The target is a plastocyanin-like domain-containing protein from Actinomycetota, possibly a single domain of it.

Target sequence: MVMVLNDSGTIGLSLNGKSFPATTPYALKVGESMVVHYFNEGNMTHPMHLHQPAGLVVAHDGKVLETPFWADTLNVAPGERWTVVYTALDVGVWAWHCHILTHAETPEGMRYMVTALIVS

Starting binder: QWERYFSKETYRELRRAARAVRSPETFRRESRRFARTGNAKVAQAFIAFVIQEHGVEELDRFMQ

Predicted structure:
Amino acid sequence: MVMVLNDSGTIGLSLNGKSFPATTPYALKVGESMVVHYFNEGNMTHPMHLHQPAGLVVAHDGKVLETPFWADTLNVAPGERWTVVYTALDVGVWAWHCHILTHAETPEGMRYMVTALIVS
Amino acid sequence: QWERYFSKETYRELRRAARAVRSPETFRRESRRFARTGNAKVAQAFIAFVIQEHGVEELDRFMQ
């Protein structure tokens, strides 16, 4: 799957062209894996956070890494591409969001670059 | 905001659940319950209610 990050244009701060609460929730069964291709189309670096499950980073800008590494927060710079494998381990609803806090909430509540991974 | 998407009963349950979250253990208890309902938008809303109640930093701590 693809996760497009954006911070400008008509929608502004968004995940796959939607701003929370309009963002798409994603679902996996325990033991299933999801391959996520991050693409940052914005002008800002976005530290993408998904703590449960943690991600195995396997490629950068289309090039397979010699040494894959684990990350629960991954900086995705403007124009940068990263490929991460997430394997569902724990049943629950897990937040998936930009770790710049003003991109994930406002005084009026949660908005912008937030979605959820639902593991059942 | 959320009243447009949910019954009053669902809204109250989401708020009660978010207020019950005070630790990683209570987060996992409530989170598992919502993950199993089969309603993806209600499950996603649980995250929103936890953020509204505690903030994003506390949510991340609860998910440890």

All structures and outcomes here are predictions, with no measurement behind them.

Methionine in place of Ile51, together with glutamine in place of Met63 in the binder, is expected to raise affinity for the target. Position 51, on helix 3, rests against the target's Met110 with either side chain. On helix 4, Gln63 keeps the contacts with the target's Trp94 and Ala95 and adds a hydrogen bond to the Ala95 backbone. That bond may outweigh the one lost between binder Val56 and the target's Glu105, though neither swap is tested alone. Both carry forward.

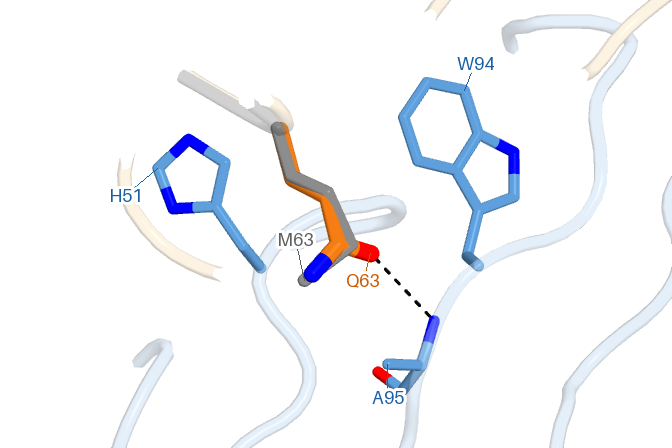
Glutamine in place of Met63 near the target's His51, Trp94 and Ala95, with the old side chain gray, the new one orange and target residues blue. Throughout, dashed lines are the polar contacts of just the one model drawn; some don't hold up in repeat predictions, and the text doesn't count them.

As a result of tyrosine in place of Arg36 and aspartate in place of Glu57, much predicted affinity is lost relative to the best design so far. Tyr36, on helix 2, still touches the target's Val91 and also reaches Ser120. The shorter Asp57 only grazes the target's Leu101, which glutamate lay against. Such modest contact changes do not explain so large a drop.

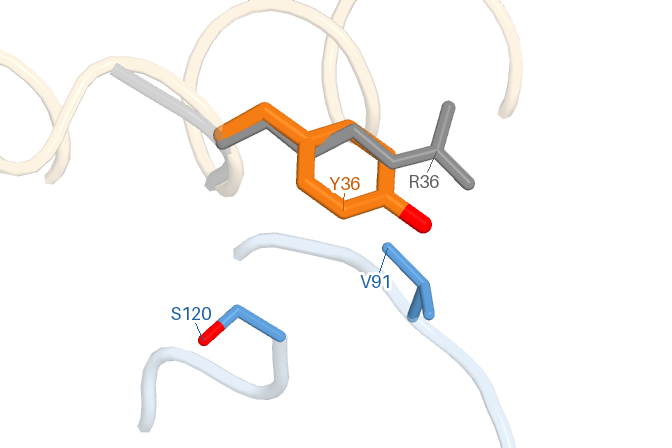
Tyrosine in place of Arg36, with the target's Val91 and Ser120.

Here methionine in place of Trp2 and phenylalanine in place of Ile47 lower predicted binding sharply. The binder can no longer be placed reliably on the target. Trp2, in a loop, had covered the target's Phe20 and Pro21, while Ile47 on helix 3 sat against its Val93, Ala95 and Met110. A rigid ring may not fit where isoleucine did, or the loss of tryptophan's broad face may matter.

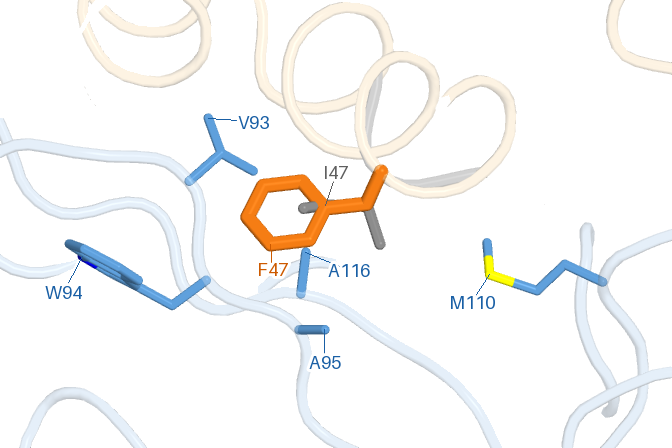
Phenylalanine in place of Ile47, laid onto the earlier pose, with the target's Val93, Ala95 and Met110.

When it comes to glutamine in place of Ser31 and arginine in place of Lys41, predicted binding gets much worse. No dependable arrangement of the complex emerges. Both original residues made hydrogen bonds to the target's backbone, Ser31 from helix 2 to Val93 and Lys41 from helix 3 to Pro21. The replacements can also donate hydrogen bonds, so reach and geometry may matter more than polarity.

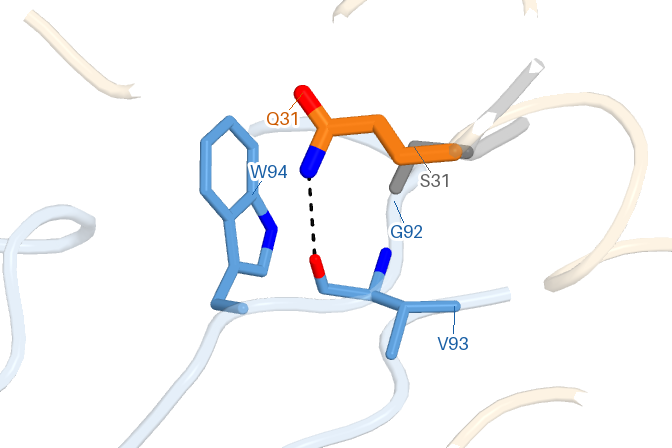
Glutamine in place of Ser31, with the target's Gly92, Val93 and Trp94.

The design with phenylalanine in place of Met51 and leucine in place of Gln63 is predicted to be strongly affinity-reducing. Its position on the target is uncertain. Leucine's side chain cannot make the hydrogen bond from Gln63 to the target's Ala95, and phenylalanine may be too bulky beside the target's Met110. The starting design docks without that bond, so its loss is unlikely to be the whole explanation.

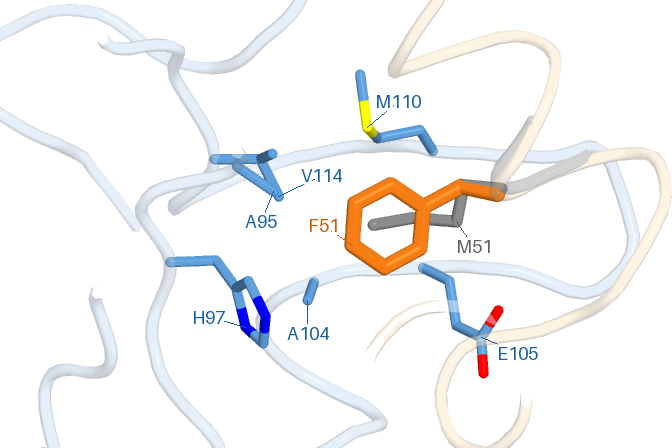
Phenylalanine in place of Met51, laid onto the earlier pose, with the target's Ala104, Glu105 and Met110.

Alanine in place of Arg28, with tyrosine in place of Lys41, is expected to lower affinity greatly. The prediction settles on no trustworthy complex. Alanine is probably too short to reach the target's Trp94 from helix 2 as arginine did, and tyrosine is unlikely to reproduce lysine's hydrogen bond to the backbone of the target's Pro21. Either could be responsible.

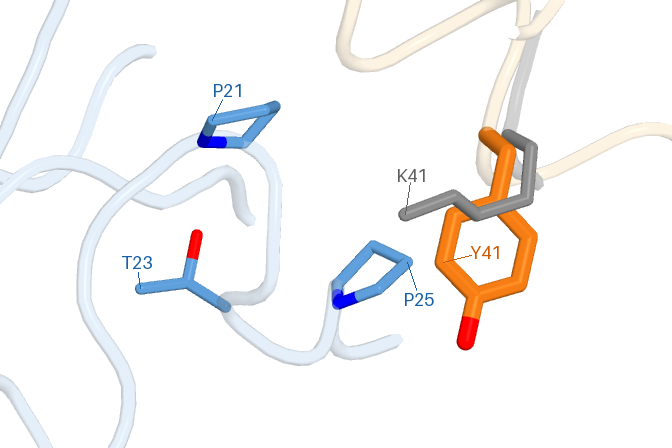
Tyrosine in place of Lys41, with the target's Pro21, Thr23 and Pro25.

With tryptophan in place of Ser31 and tyrosine in place of Gln52, a great deal of predicted affinity is lost. The binder again has no clear seat. Gln52, on helix 3, only brushed the target's Glu108, whereas Ser31 bonded directly to the backbone of the target's Val93. Both larger residues tried at 31 accompany a loss of reliable docking, which suggests little room there, although each comes with a second swap.

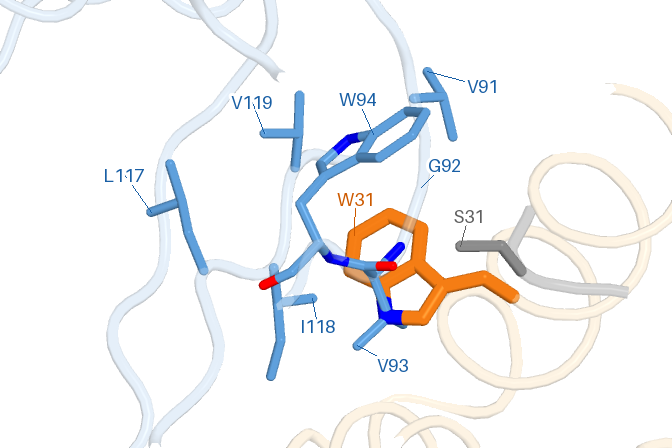
Tryptophan in place of Ser31, laid onto the earlier pose, with the target's Gly92, Val93 and Trp94.

Here lysine in place of Ala40 and phenylalanine in place of Asp60 lower modelled binding steeply. Lys40, on helix 3, keeps the contact with the target's Pro25 and extends to its Ala27. On helix 4, Phe60 leans on the target's His97 and Leu101 but gives up aspartate's hydrogen bonds to His97 and His99. Histidines are good partners for a carboxylate, so this is a plausible cost. Elsewhere, a new salt bridge from binder Arg28 to the target's Asp90 comes with lost contacts at the target's Trp94, Ala95 and Leu101.

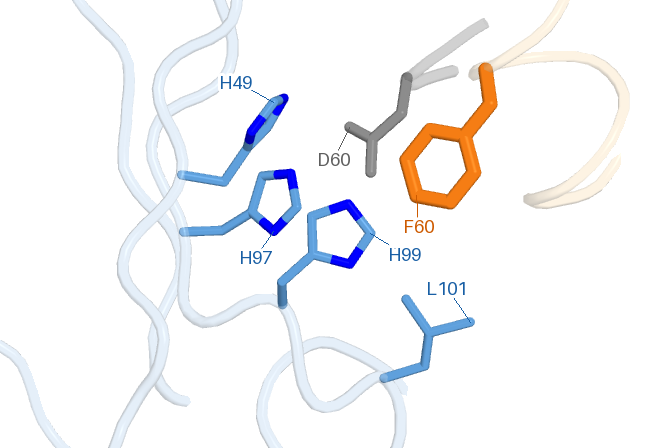
Phenylalanine in place of Asp60, with the target's His97, His99 and Leu101.

As for aspartate in place of Glu53 and methionine in place of Val56, predicted binding gets better. Position 53, on helix 3, has no lasting target contact in either form. On helix 4, valine touched the target's Leu101 and Glu105, while methionine spreads across His97, Leu101, Ala104 and Met110 and restores the hydrogen bond from the binder's backbone to Glu105. A long, flexible, nonpolar chain seems to suit this hollow, though the aspartate could contribute indirectly. Binder Arg28 also forms a salt bridge with the target's Asp90, and binder Ile47 reaches its Ala116. Both swaps join the best design so far.

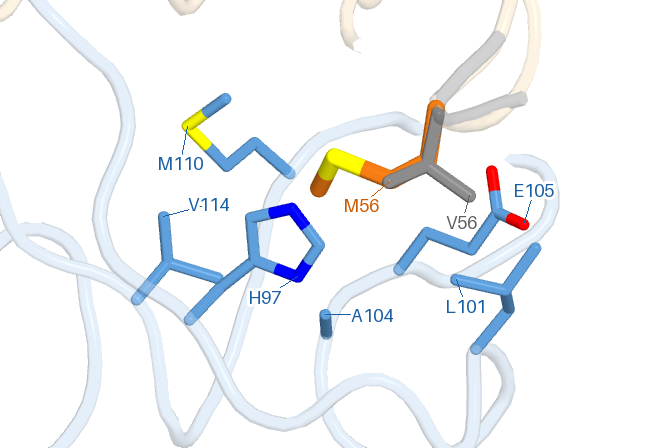
Methionine in place of Val56, with the target's His97, Leu101, Ala104, Glu105 and Met110.

Leucine in place of Met51, with lysine in place of Met56, is predicted to be strongly affinity-reducing. Met51 now spans the target's Glu105, Gly109 and Met110, but leucine retains only Met110. Lys56 keeps the target's His97 and Leu101 while losing Ala104, Met110 and the bond to Glu105, and binder Asp60 loses its bond to His97. A charged tip is probably a poor match for this largely nonpolar patch.

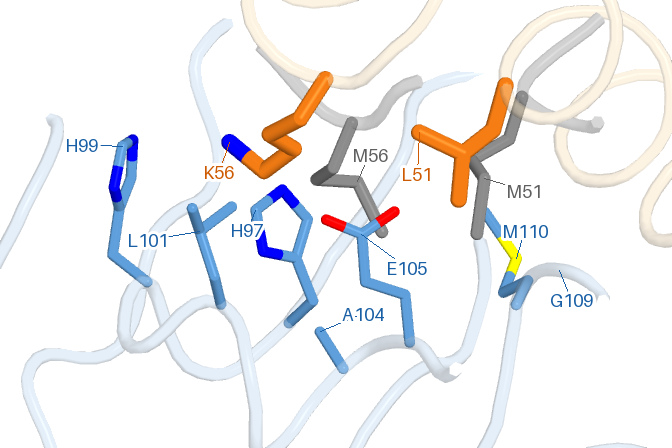
Lysine in place of Met56 and leucine in place of Met51, with the target's His97, Leu101, Ala104, Glu105, Gly109 and Met110.

Aspartate in place of Ala35, with serine in place of Asp60, is expected to weaken affinity greatly. The complex cannot be modelled with any certainty. Ala35, on helix 2, lay against the target's Gly92, a close approach that may leave no space or water for a carboxylate. Serine is shorter than aspartate and uncharged, so it probably cannot hold both His97 and His99 of the target.

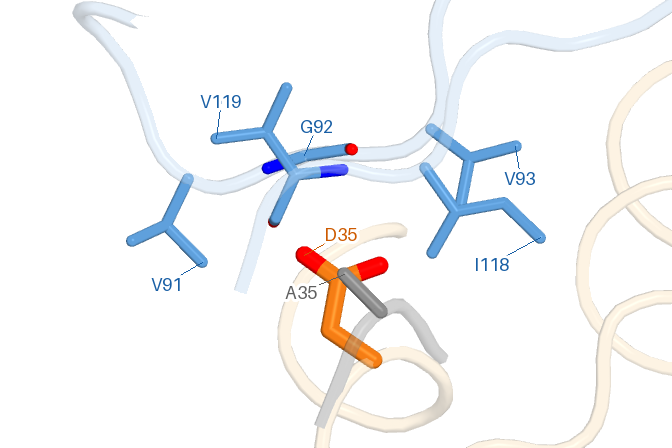
Aspartate in place of Ala35, laid onto the earlier pose, with the target's Val91, Gly92 and Val93.

As a result of tyrosine in place of Arg32 and histidine in place of Asp60, much of the expected affinity is lost. Tyr32, on helix 2, touches the target's Val91 as arginine did, though binder Arg36 loses that contact. His60 still bonds to the target's His97 but merely rests against His99, and the binder's contacts from Met56 to Met110 and from Glu57 to Leu101 disappear. With phenylalanine, serine and histidine all in much poorer designs, a carboxylate looks valuable at 60.

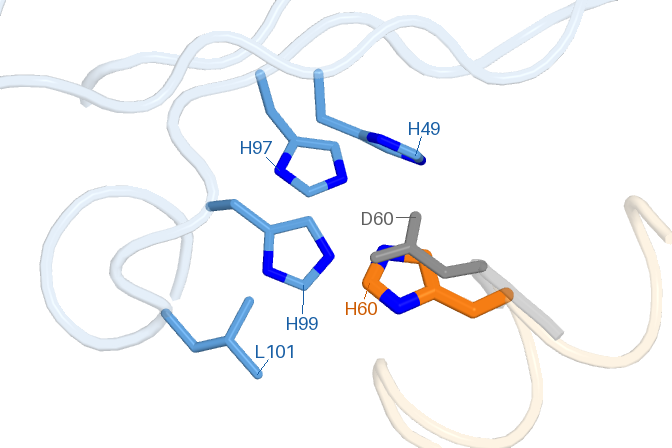
Histidine in place of Asp60, with the target's His49, His97 and His99.

Here valine in place of Gln63 and threonine in place of Gln64 lower predicted binding. Val63 touches the target's His51 and Trp94, and its backbone bonds to the target's Gln52, but both the contact and the hydrogen bond with Ala95 are gone. At the binder's tail, Thr64 does not maintain glutamine's contact with the target's His51. Helix 4 seems to shift, gaining a bond from Asp60 to the target's His49, while binder Ile47 loses the target's Ala95 and Ala116.

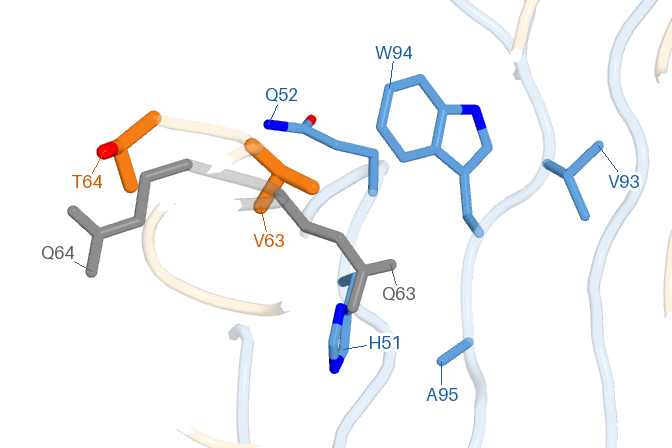
Valine in place of Gln63 and threonine in place of Gln64, with the target's His51, Gln52, Trp94 and Ala95.

When it comes to isoleucine in place of Ala43 and leucine in place of Met51, predicted binding gets far worse. No convincing placement is found. Ala43, on helix 3, fitted against the target's Val93 and Ile118, where a larger branched side chain could force the surfaces apart. The earlier design with Leu51 still docked, which casts suspicion on Ile43 without isolating it.

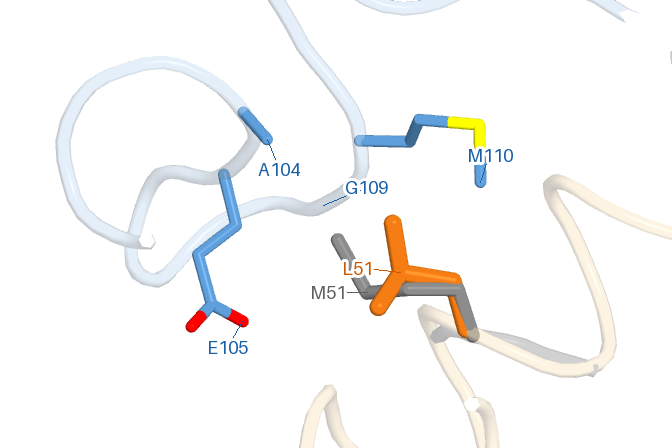
Leucine in place of Met51, laid onto the earlier pose, with the target's Glu105, Gly109 and Met110.

The pairing of tyrosine in place of Arg32 and asparagine in place of Ile47 is predicted to be strongly affinity-reducing. Tyr32 again keeps the contact with the target's Val91. Isoleucine covered the target's Val93, Ala95, Met110 and Ala116, whereas asparagine touches only Val93, and binder Gln44 loses its bond to the target's Thr23 backbone. Together with the phenylalanine result, this suggests that 47 needs both nonpolar character and a particular shape, although Tyr32 may share the cost.

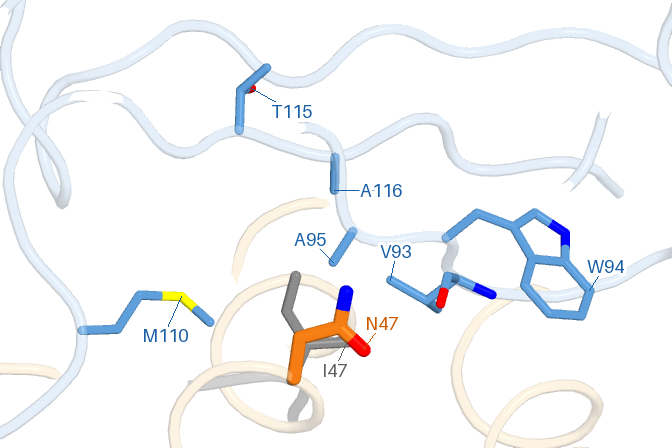
Asparagine in place of Ile47, with the target's Val93, Ala95, Met110 and Ala116.

Valine in place of Ala40, with glutamine in place of Met56, is expected to lower affinity. Val40 adds the target's Ile118 to its contact with Pro25. Gln56, like lysine before it, keeps only the target's His97 and Leu101, and binder Asp60 again loses its bond to His97. Glutamine is about as long as methionine, so length alone appears insufficient at 56.

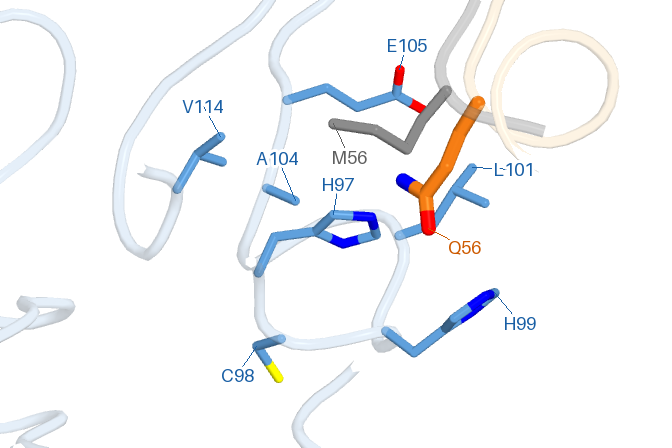
Glutamine in place of Met56, with the target's His97, Leu101, Ala104 and Glu105.

With tryptophan in place of Arg28 and lysine in place of Arg32, predicted affinity is neither clearly gained nor lost. Trp28 gives up the salt bridge to the target's Asp90 but lies against its Gln52, Asp90 and Trp94, so a broader contact may make up for the charge pair. Lys32 keeps the contact with the target's Val91. Neither swap is carried forward.

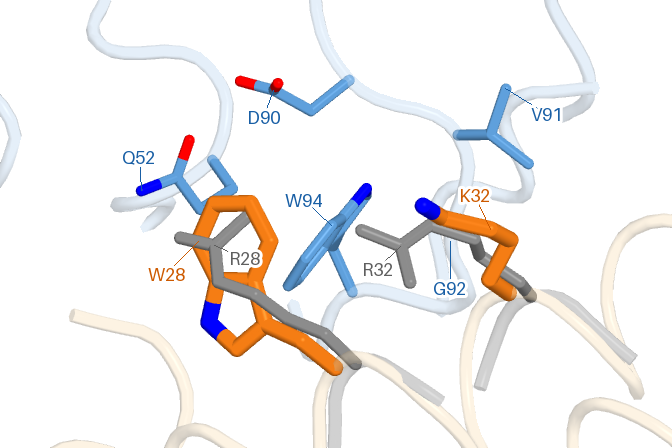
Tryptophan in place of Arg28 and lysine in place of Arg32, with the target's Gln52, Asp90, Val91 and Trp94.

The best design overall carries Met51, Asp53, Met56 and Gln63. It is predicted to bind far better than the start, with a confidently modelled interface.

Final binder: QWERYFSKETYRELRRAARAVRSPETFRRESRRFARTGNAKVAQAFIAFVMQDHGMEELDRFQQ

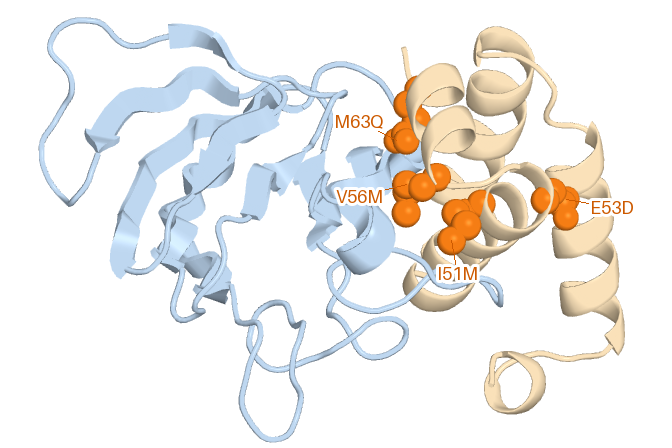
The whole final complex, with the target pale blue, the binder pale orange and the side chains that differ from the start as orange spheres.

The predictions favor a nonpolar center, with binder Ile47 over the target's Val93, Ala95, Met110 and Ala116, and flexible methionines at binder positions 51 and 56 around the target's Met110. Around it they favor well-placed hydrogen bonds from binder to target: Asp60 to His97 and His99, and Ser31, Lys41, Gln44 and Gln63 to the backbone of Val93, Pro21, Thr23 and Ala95, respectively. Binder position 28 appears to accept either arginine or tryptophan beside the target's Trp94, and position 32 either arginine or lysine.

They disfavor larger side chains at the binder's close-fitting positions 31, 35 and 43, aromatic rings at 47 and 51, leucine at 51, polar side chains at 47 and 56, and giving up Asp60 or Gln63. Because every design pairs its swaps, these preferences are inferences, best supported where several replacements point the same way.